Scientist: The target is a head-tail adaptor protein from Bacillales: MRQFRFAGVVRKYFRPYTLVRDNGGNYVKGKWVPNEPERVQRSGSIQPISASLRATEGGNYTETDRMLYTTATHTTGEVIEYLDVQYTVNESPERDYSDINQYLLRKVVANAPI

The starting antibody Fv, numbered sequentially along each chain, is: VH: QVQLTESGPGLVAPSQSLSITCTVSGFSLTDAAVHWVRQPPGKGLEWLVVIYSSGNKYYNSALKSRLSISKDNSKSQVFLKMNSLQTDDTAMYYCARTSDEDYWGQGTTLTVSS VL: DIELTQSPATLSVTPGDSVSLSCRASQSISGFLHWYQQKSHESPRLLIKYATDLESGIPSRFSGSGSGTDFTLSINSVETEDFGMYFCQQSGSYTRTFGGGTKLEIK

Predicted complex (target, then binder):
């Protein structure tokens, strides 16, 4: 069992990131036409996956994966944007801190309609 | 070594369309977003549009009806089109990548004149 | 759209002075504010991202502060290569916008 630490130090490294949220749409001639996505401001720390974790977990992580530490709550499949890169939120297999939420971020690589 | 290079027609008559190309090297368009920004002579910067690695696009709201952006990942090219040109569209046009590091092209001048 | 108002329009200073440039947003953009430098006949260069984060390769005499609507770029002990235009840019909305710029010029 990993020993949990309080995230007070990590919080001073929090930076803005964007939650990109579905914003509904309309049917036009029987076709669904989505509205532009909503941009919701959040604060967190987005870090590369640590070298020790990549070494321990083998092929579970890629070098484009990120770990998000935040006080915000996310669900799997949500999209976030940081440094002009979009990621899908996934559950983290690890929990490094007892007082902060942690999520695995996987880079969005497929084209998507706006 | 990351590079972005703009190419365009230079001189265009009013009411015609602009078509300019940003050719990138040193990175893949599947890994980074590309922005277009213009600057009229002696004036400030005006953001035009972004295309994300995913293909998602967001436009300057005042110019949205006249702008379109697309890309060809295999050719490493981003294409900007602007319709119904007027003399106040005369500017330097830049493409830029701002993900982890900041890279700008040197710009291409567009003059809209009879 | 979110308007960014930069002030002053022009700062005339002597090398070695310390200066502050203001950028004010028309609505809260949290920390989604970036600072660019542009020298004559050059492309813009990113100095500060997310209000406070110094871009790699930018001298430590540059710093940024603020959140919400009021933001400041500070230059401690201006050097001759610092003269030029400074623009703020926001990414808090779908449509990015730039401020009108502040010209930093030699007195």
């Amino acid at each position: 069992m990993r020993q949990f630490r309080f995230a007070g130090v990590v919080r001073k490294y929090f930076r803005p990131y964007t939650l990109v949220r579905d914003n509904g749409g309309n049917y036009v001639k029987g076709k669904w036409v989505p509205n532009e996505p909503e941009r919701v401001q959040r604060s967190g720390s987005i870090q590369p996956i640590s070298a020790s974790l990549r070494a321990t977990e083998g092929g579970n992580y890629t070098e484009t994966d990120r770990m998000l530490y935040t006080t915000a709550t996310h669900t799997t499949g949500e999209v976030i944007e940081y440094l002009d890169v979009q990621y899908t939120v996934n559950e983290s297999p690890e929990r490094d801190y007892s007082d902060i939420n942690q999520y695995l971020l996987r880079k969005v690589v497929a084209n998507a309609p706006i | 070594q990351v590079q972005l290079t703009e190419s365009g027609p230079g001189l265009v008559a009013p009411s015609q369309s602009l078509s300019i190309t940003c050719t990138v090297s040193g990175f893949s368009l599947t890994d980074a977003a590309v922005h277009w920004v213009r600057q009229p002579p002696g004036k400030g910067l005006e953001w035009l549009v972004v295309i994300y690695s995913s293909g998602n696009k967001y436009y300057n709201s005042a110019l949205k009806s006249r702008l379109s952006i697309s890309k060809d990942n295999s050719k490493s090219q981003v294409f900007l089109k602007m319709n119904s040109l007027q003399t106040d569209d005369t500017a330097m046009y830049y493409c830029a990548r701002t993900s982890d590091e900041d890279y700008w092209g040197q710009g291409t001048t567009l003059t809209v004149s009879s | 759209d979110i308007e960014l108002t930069q002030s002053p329009a022009t700062l005339s200073v002597t090398p070695g002075d310390s200066v502050s440039l203001s950028c004010r947003a028309s609505q809260s953009i949290s920390g989604f504010l970036h600072w660019y430098q542009q020298k004559s006949h050059e492309s813009p260069r990113l100095l500060i991202k997310y209000a406070t984060d110094l871009e790699s390769g930018i001298p430590s005499r540059f710093s940024g502060s603020g959140s919400g609507t009021d933001f400041t770029l500070s230059i401690n002990s201006v050097e001759t290569e610092d003269f030029g235009m400074y623009f703020c840019q926001q990414s808090g909305s779908y449509t990015r916008t730039f401020g009108g710029g502040t010209k930093l010029e030699i007195k």

Colleague: All structures and effects on binding here are computational predictions, not measurements.

Scientist: The first candidate combines heavy Lys57 to Ile, light Ile29 to Asn and light Tyr94 to Gly. How does it fare?

Colleague: It scores below the starting design, which remains the reference. Tyr94 in CDR-L3 rests against target Pro37 and Arg39, whereas glycine only grazes Arg39, and light Ser91 loses its backbone hydrogen bond there. The other substituted positions make little or no contact. Removing the ring plausibly outweighs new heavy-chain contacts elsewhere, though it is not isolated.

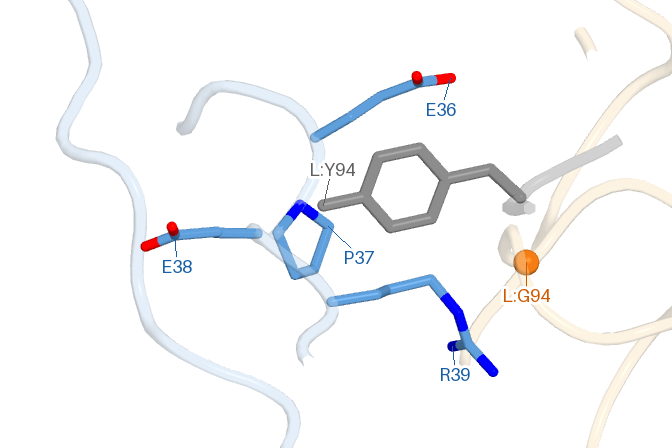
Light Tyr94 to Gly near target Pro37 and Arg39, with the old side chain gray, the new one orange and target residues blue. In every panel, a dashed line is a polar contact in that particular model; the text follows the consensus of the predictions, so the two can differ.

Scientist: What about light Tyr94 to Trp alone?

Colleague: Predicted binding is improved, making this the reference. Tryptophan keeps contact with target Arg39, reaches Val20 and Glu36, and hydrogen-bonds to the Pro37 backbone. The larger ring seems to cover this patch more fully.

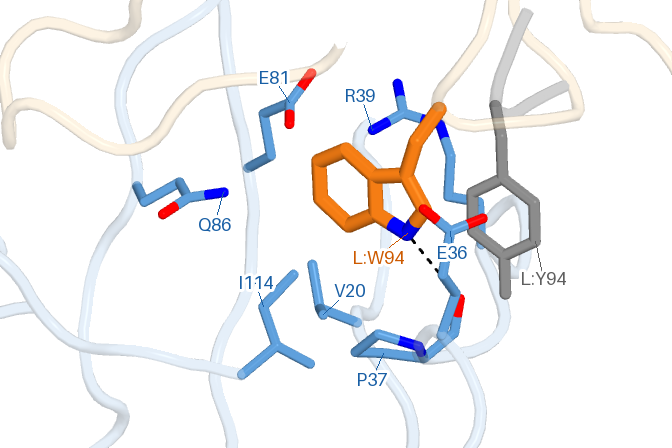
Light Tyr94 to Trp near target Val20, Glu36, Pro37 and Arg39.

Scientist: And light Ser91 to Asp, in the same loop?

Colleague: That ranks far worse. The backbone hydrogen bond to target Arg39 survives, but a negative charge now sits near target Glu81 and Asp84. Repulsion is the likely cause.

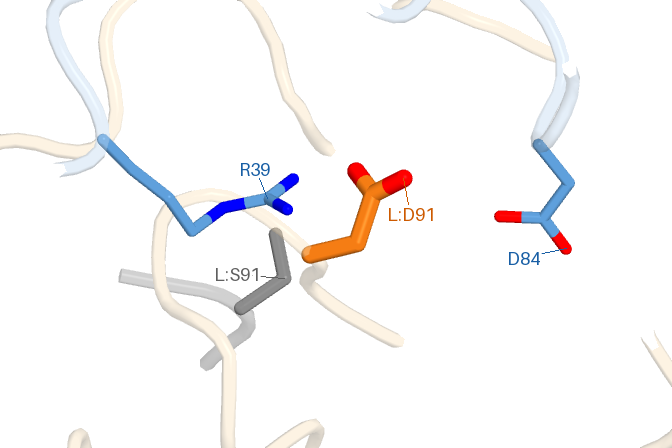
Light Ser91 to Asp near target Arg39 and Asp84.

Scientist: What happens with heavy Ala32 to Tyr, Thr98 to Arg and Ser99 to Ala?

Colleague: Together they are predicted to stabilize the complex, and all are carried forward. In CDR-H1, Tyr32 meets target Val85, where alanine had no steady partner. In CDR-H3, Arg98 turns a marginal contact with target Asp84 into a salt bridge, while Ala99 stays peripheral. Heavy Asp100 loses contact with target Leu83. The added ring and charge pairing could both help, but their shares are unknown.

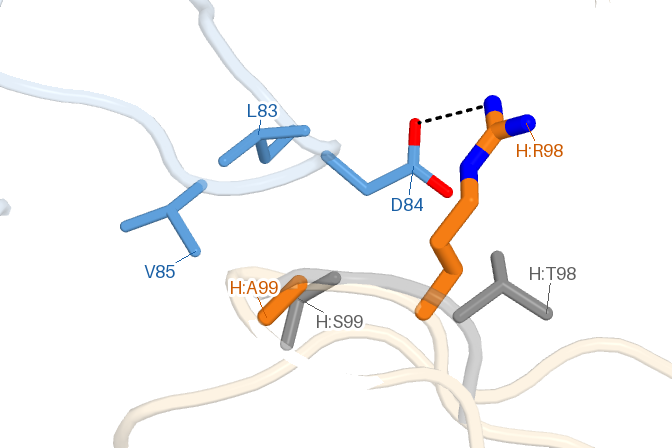
Heavy Thr98 to Arg and Ser99 to Ala near target Leu83, Asp84 and Val85, with the old binder laid onto the new pose.

Scientist: How about light Ser30 to Asp, Phe32 to Ile and Thr52 to Arg?

Colleague: Predicted binding is essentially unchanged, so the reference stays. Asp30 meets target Gln41 as serine did. Ile32 keeps target Pro16 and Gln41 but loses Tyr17 and Thr18, and Arg52 brings like charge near target Arg15. A new backbone hydrogen bond from light Gly92 to target Arg39 may offset those apparent costs.

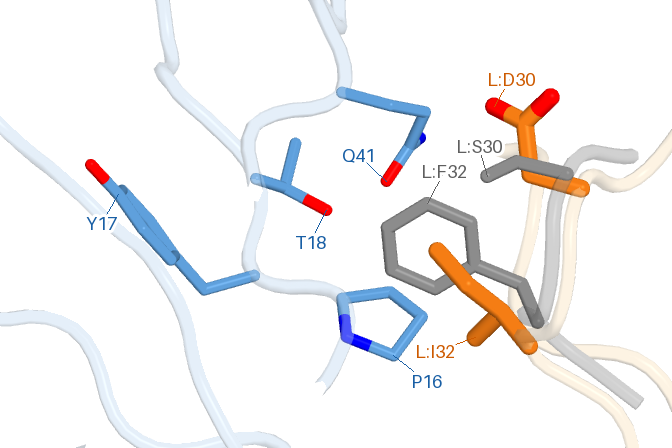
Light Phe32 to Ile and Ser30 to Asp near target Pro16, Tyr17, Thr18 and Gln41.

Scientist: What does heavy Gly55 to Asn do?

Colleague: It scores level with the reference and is not kept. Neither residue at this CDR-H2 position has a steady target contact.

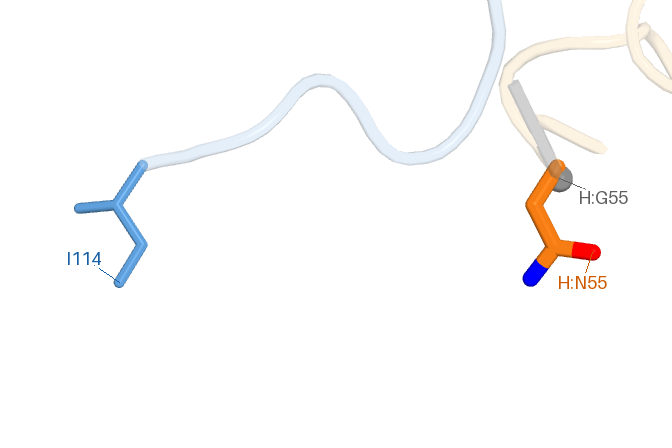
Heavy Gly55 to Asn, shown with target Ile114.

Scientist: And heavy Thr30 to Glu, in CDR-H1?

Colleague: It ranks about the same, so threonine stays. Both only brush target Val108, Val109 and Ala110, whose side chains offer no charge for glutamate to pair with.

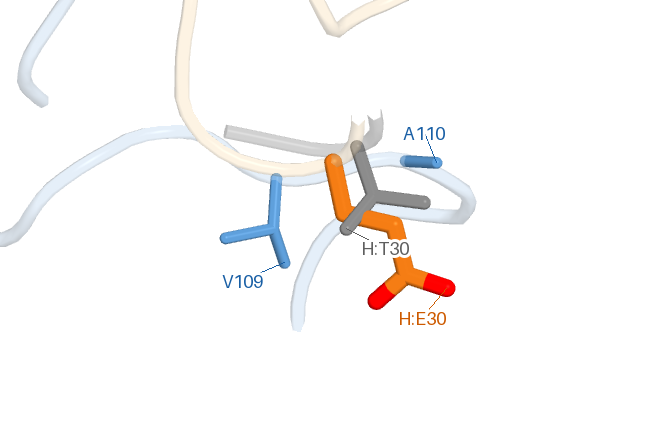
Heavy Thr30 to Glu near target Val109 and Ala110.

Scientist: Suppose heavy Thr30 to Phe comes with light Arg96 to Ser?

Colleague: That candidate is inferior by the score. Phe30 reaches target Ala112 and Pro113, and light Gly92 bonds to target Arg39. However, Arg96 in CDR-L3 forms salt bridges with target Glu81 and Asp84, and serine makes no steady contact. Losing those bridges probably dominates, even though it also removes a like charge near Arg39.

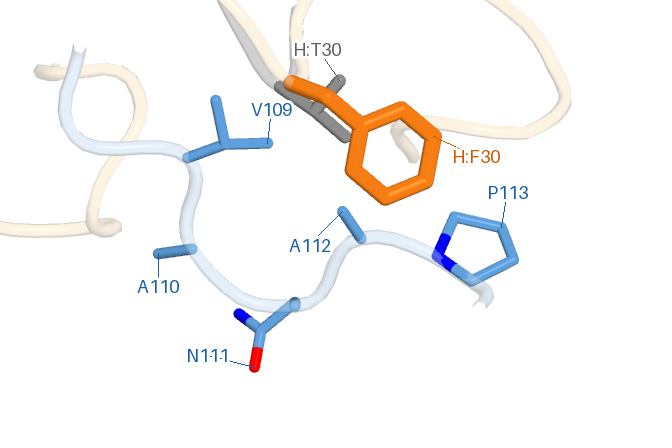
Heavy Thr30 to Phe near target Ala110, Ala112 and Pro113.

Scientist: How does heavy Asn56 to Arg compare?

Colleague: It scores much like the reference, which stands. Asparagine has no steady partner, while arginine reaches from CDR-H2 to target Pro37. An added contact evidently need not bring a gain.

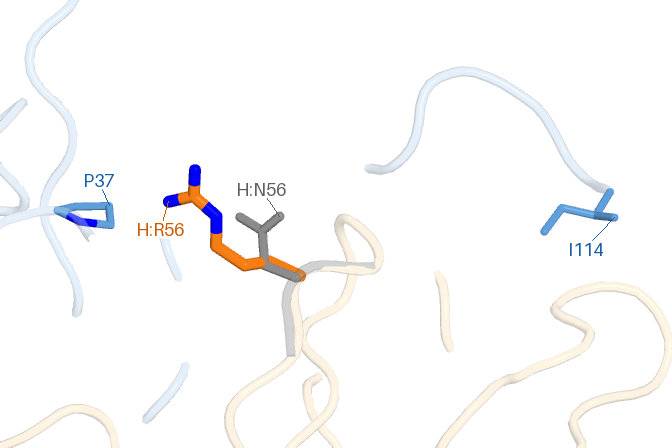
Heavy Asn56 to Arg, shown with target Pro37 and Ile114.

Scientist: What about heavy Ser53 to Asp, heavy Ser54 to Asp and light Trp94 to Arg?

Colleague: They score far below the reference. The complex cannot be modelled reliably, so new contacts are unknown. The serines sat lightly against target Ala110, and Trp94 covered the patch around target Arg39. Putting acids beside a nonpolar stretch and swapping that ring for a positive charge could both hurt.

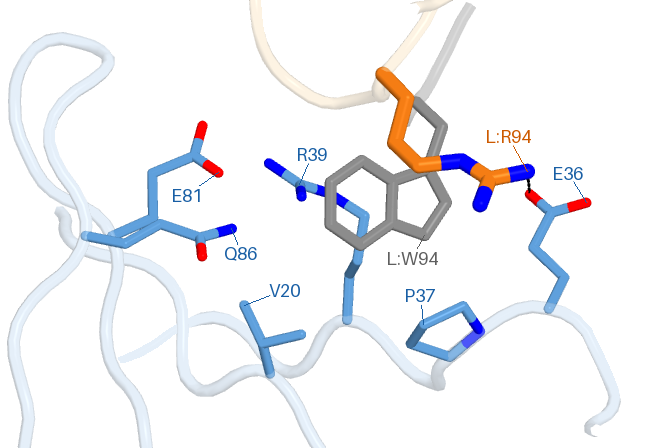
Light Trp94 to Arg, shown with target Val20, Glu36, Pro37 and Arg39.

Scientist: And heavy Asp31 to Glu with light Ser30 to Gly?

Colleague: This pair is superior by the score and becomes the reference. Glu31 keeps aspartate's contact with target Lys107 and, being one carbon longer, also reaches Val109. Gly30 gives up most of serine's contact with target Gln41. The extra reach may help, but neither substitution is isolated.

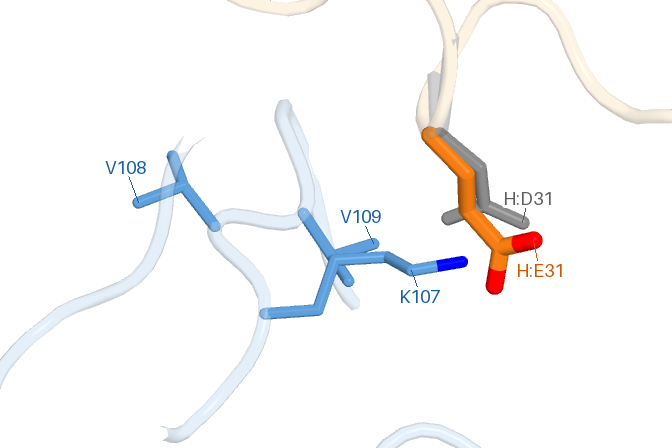
Heavy Asp31 to Glu near target Lys107, Val108 and Val109.

Scientist: What comes of heavy Tyr58 to Asp, light Tyr50 to Phe and light Arg96 to Thr?

Colleague: Predicted binding is greatly reduced, and no dependable arrangement of the complex emerges. Judging from the old contacts, Asp58 would replace a ring beside target Glu36 with a like charge, Phe50 lacks the hydroxyl for bonding to the target Leu83 backbone, and Thr96 cannot form the salt bridges. Any of these might contribute.

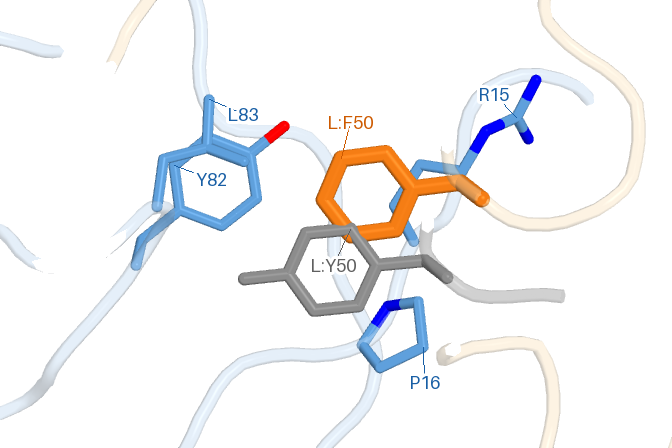
Light Tyr50 to Phe, shown with target Pro16, Tyr82 and Leu83.

Scientist: How about heavy Tyr32 to Phe with light Tyr50 to Leu?

Colleague: The score holds about steady, so both tyrosines stay. Phe32 keeps target Val85 but loses a hydrogen bond to Lys107. Leu50 in CDR-L2 still lies against target Pro16, Tyr82 and Leu83, without the backbone bond. Both hydroxyls look dispensable here, although new hydrogen bonds from heavy Ser53, light Gly31 and light Gly92 may compensate.

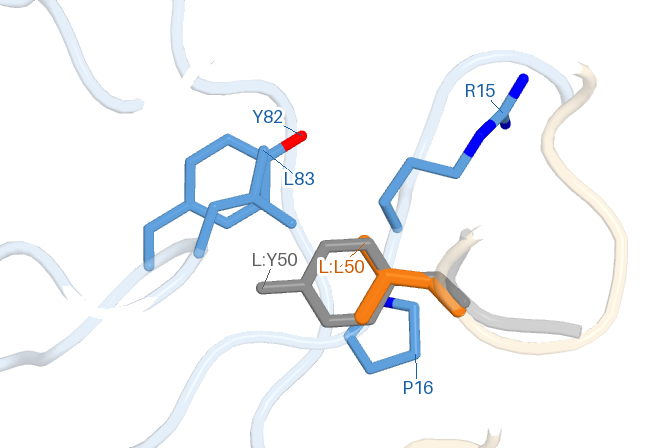
Light Tyr50 to Leu near target Pro16, Tyr82 and Leu83.

Scientist: And heavy Tyr32 to Arg?

Colleague: It is predicted to destabilize the complex. Arginine still meets target Val85, but replaces the hydrogen bond to Lys107 with a nearby like charge. Since the Phe32 candidate also lacks that bond, repulsion or loss of the ring is the likelier explanation.

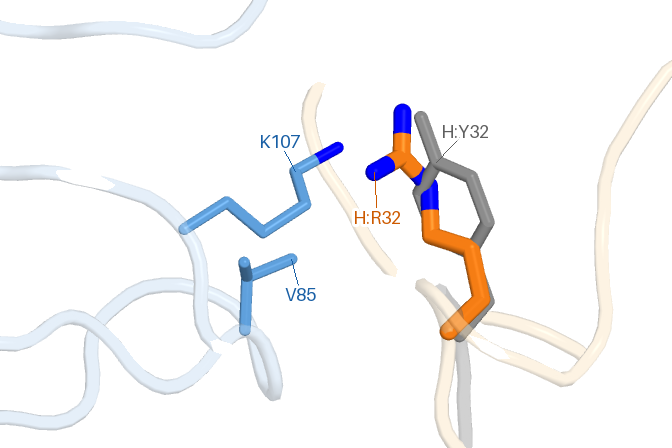
Heavy Tyr32 to Arg near target Val85 and Lys107.

Scientist: What about light Gly30 to Ser and light Trp94 to Tyr?

Colleague: Restoring those starting residues ranks worse. Ser30 gains a hydrogen bond to target Gln41. Tyr94 retains target Glu36, Pro37 and Arg39, including the backbone bond, but misses Val20. That fits tryptophan's earlier advantage on its own, though serine may contribute too.

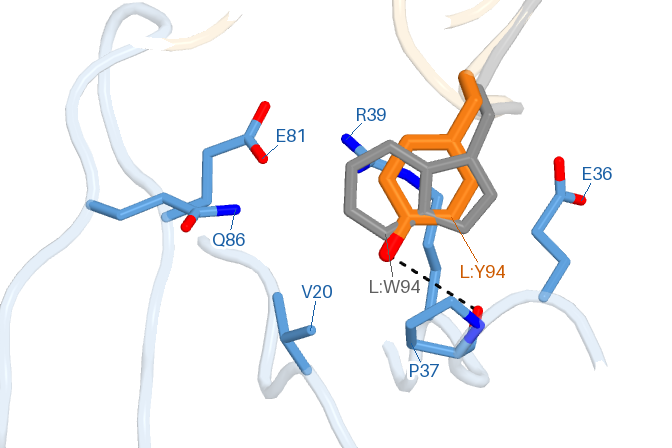
Light Trp94 to Tyr near target Val20, Glu36, Pro37 and Arg39.

Scientist: What does light Gly31 to Arg do?

Colleague: Predicted binding is about unchanged, so glycine stays. Arginine in CDR-L1 makes fuller contact with target Pro16 but approaches the positive Arg15, and light Phe32 loses target Thr18. These effects may cancel.

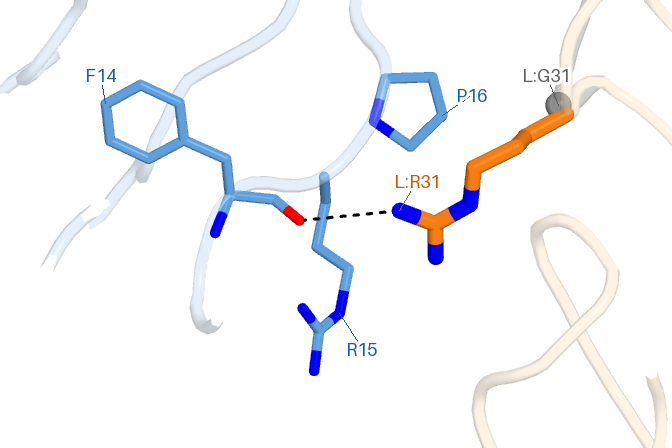
Light Gly31 to Arg near target Phe14, Arg15 and Pro16.

Scientist: Which design is best overall?

Colleague: The one carrying heavy Glu31, Tyr32, Arg98 and Ala99 with light Gly30 and Trp94. It scores far above the start, with a confidently predicted interface: VH: QVQLTESGPGLVAPSQSLSITCTVSGFSLTEYAVHWVRQPPGKGLEWLVVIYSSGNKYYNSALKSRLSISKDNSKSQVFLKMNSLQTDDTAMYYCARRADEDYWGQGTTLTVSS VL: DIELTQSPATLSVTPGDSVSLSCRASQSIGGFLHWYQQKSHESPRLLIKYATDLESGIPSRFSGSGSGTDFTLSINSVETEDFGMYFCQQSGSWTRTFGGGTKLEIK

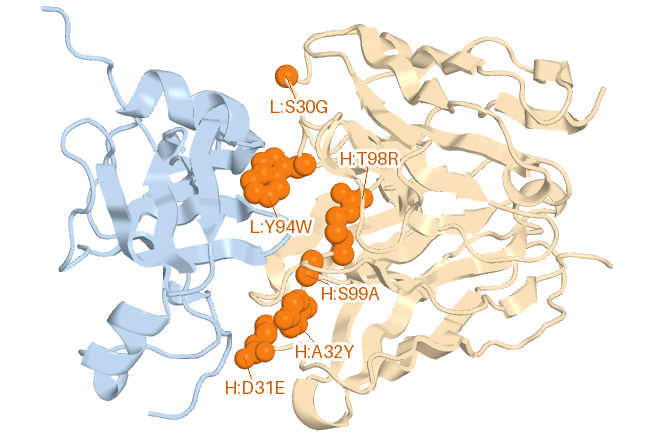
The whole final complex, with the target pale blue, the binder pale orange and side chains that differ from the start as orange spheres.

Scientist: So what does this target want from a binder?

Colleague: The predictions favor positive and hydrogen-bonding partners for target Glu81 and Asp84. Light Arg96 forms salt bridges with both, heavy Tyr52 bonds to Glu81, heavy His35 bonds to Asp84, and heavy Arg98 lies against Asp84.

Around that center, they favor a large aromatic at light 94, with tryptophan the best tried, reaching target Val20, Pro37 and Arg39. Heavy 32 suits an uncharged ring against target Val85, and light 50 a bulky hydrophobic group against target Pro16, Tyr82 and Leu83. Light Phe32 covers target Pro16 through Thr18, though a candidate with isoleucine scores similarly. Acids at heavy 31 and light 53 face target Lys107 and Arg15, respectively.

They disfavor aspartate at light 91 and arginine at heavy 32, each close to a like charge. Candidates that remove light Arg96 or the ring at light 94 also rank worse, though always with other substitutions present. Single substitutions at heavy 30, 55 and 56 and light 31 offer no predicted gain.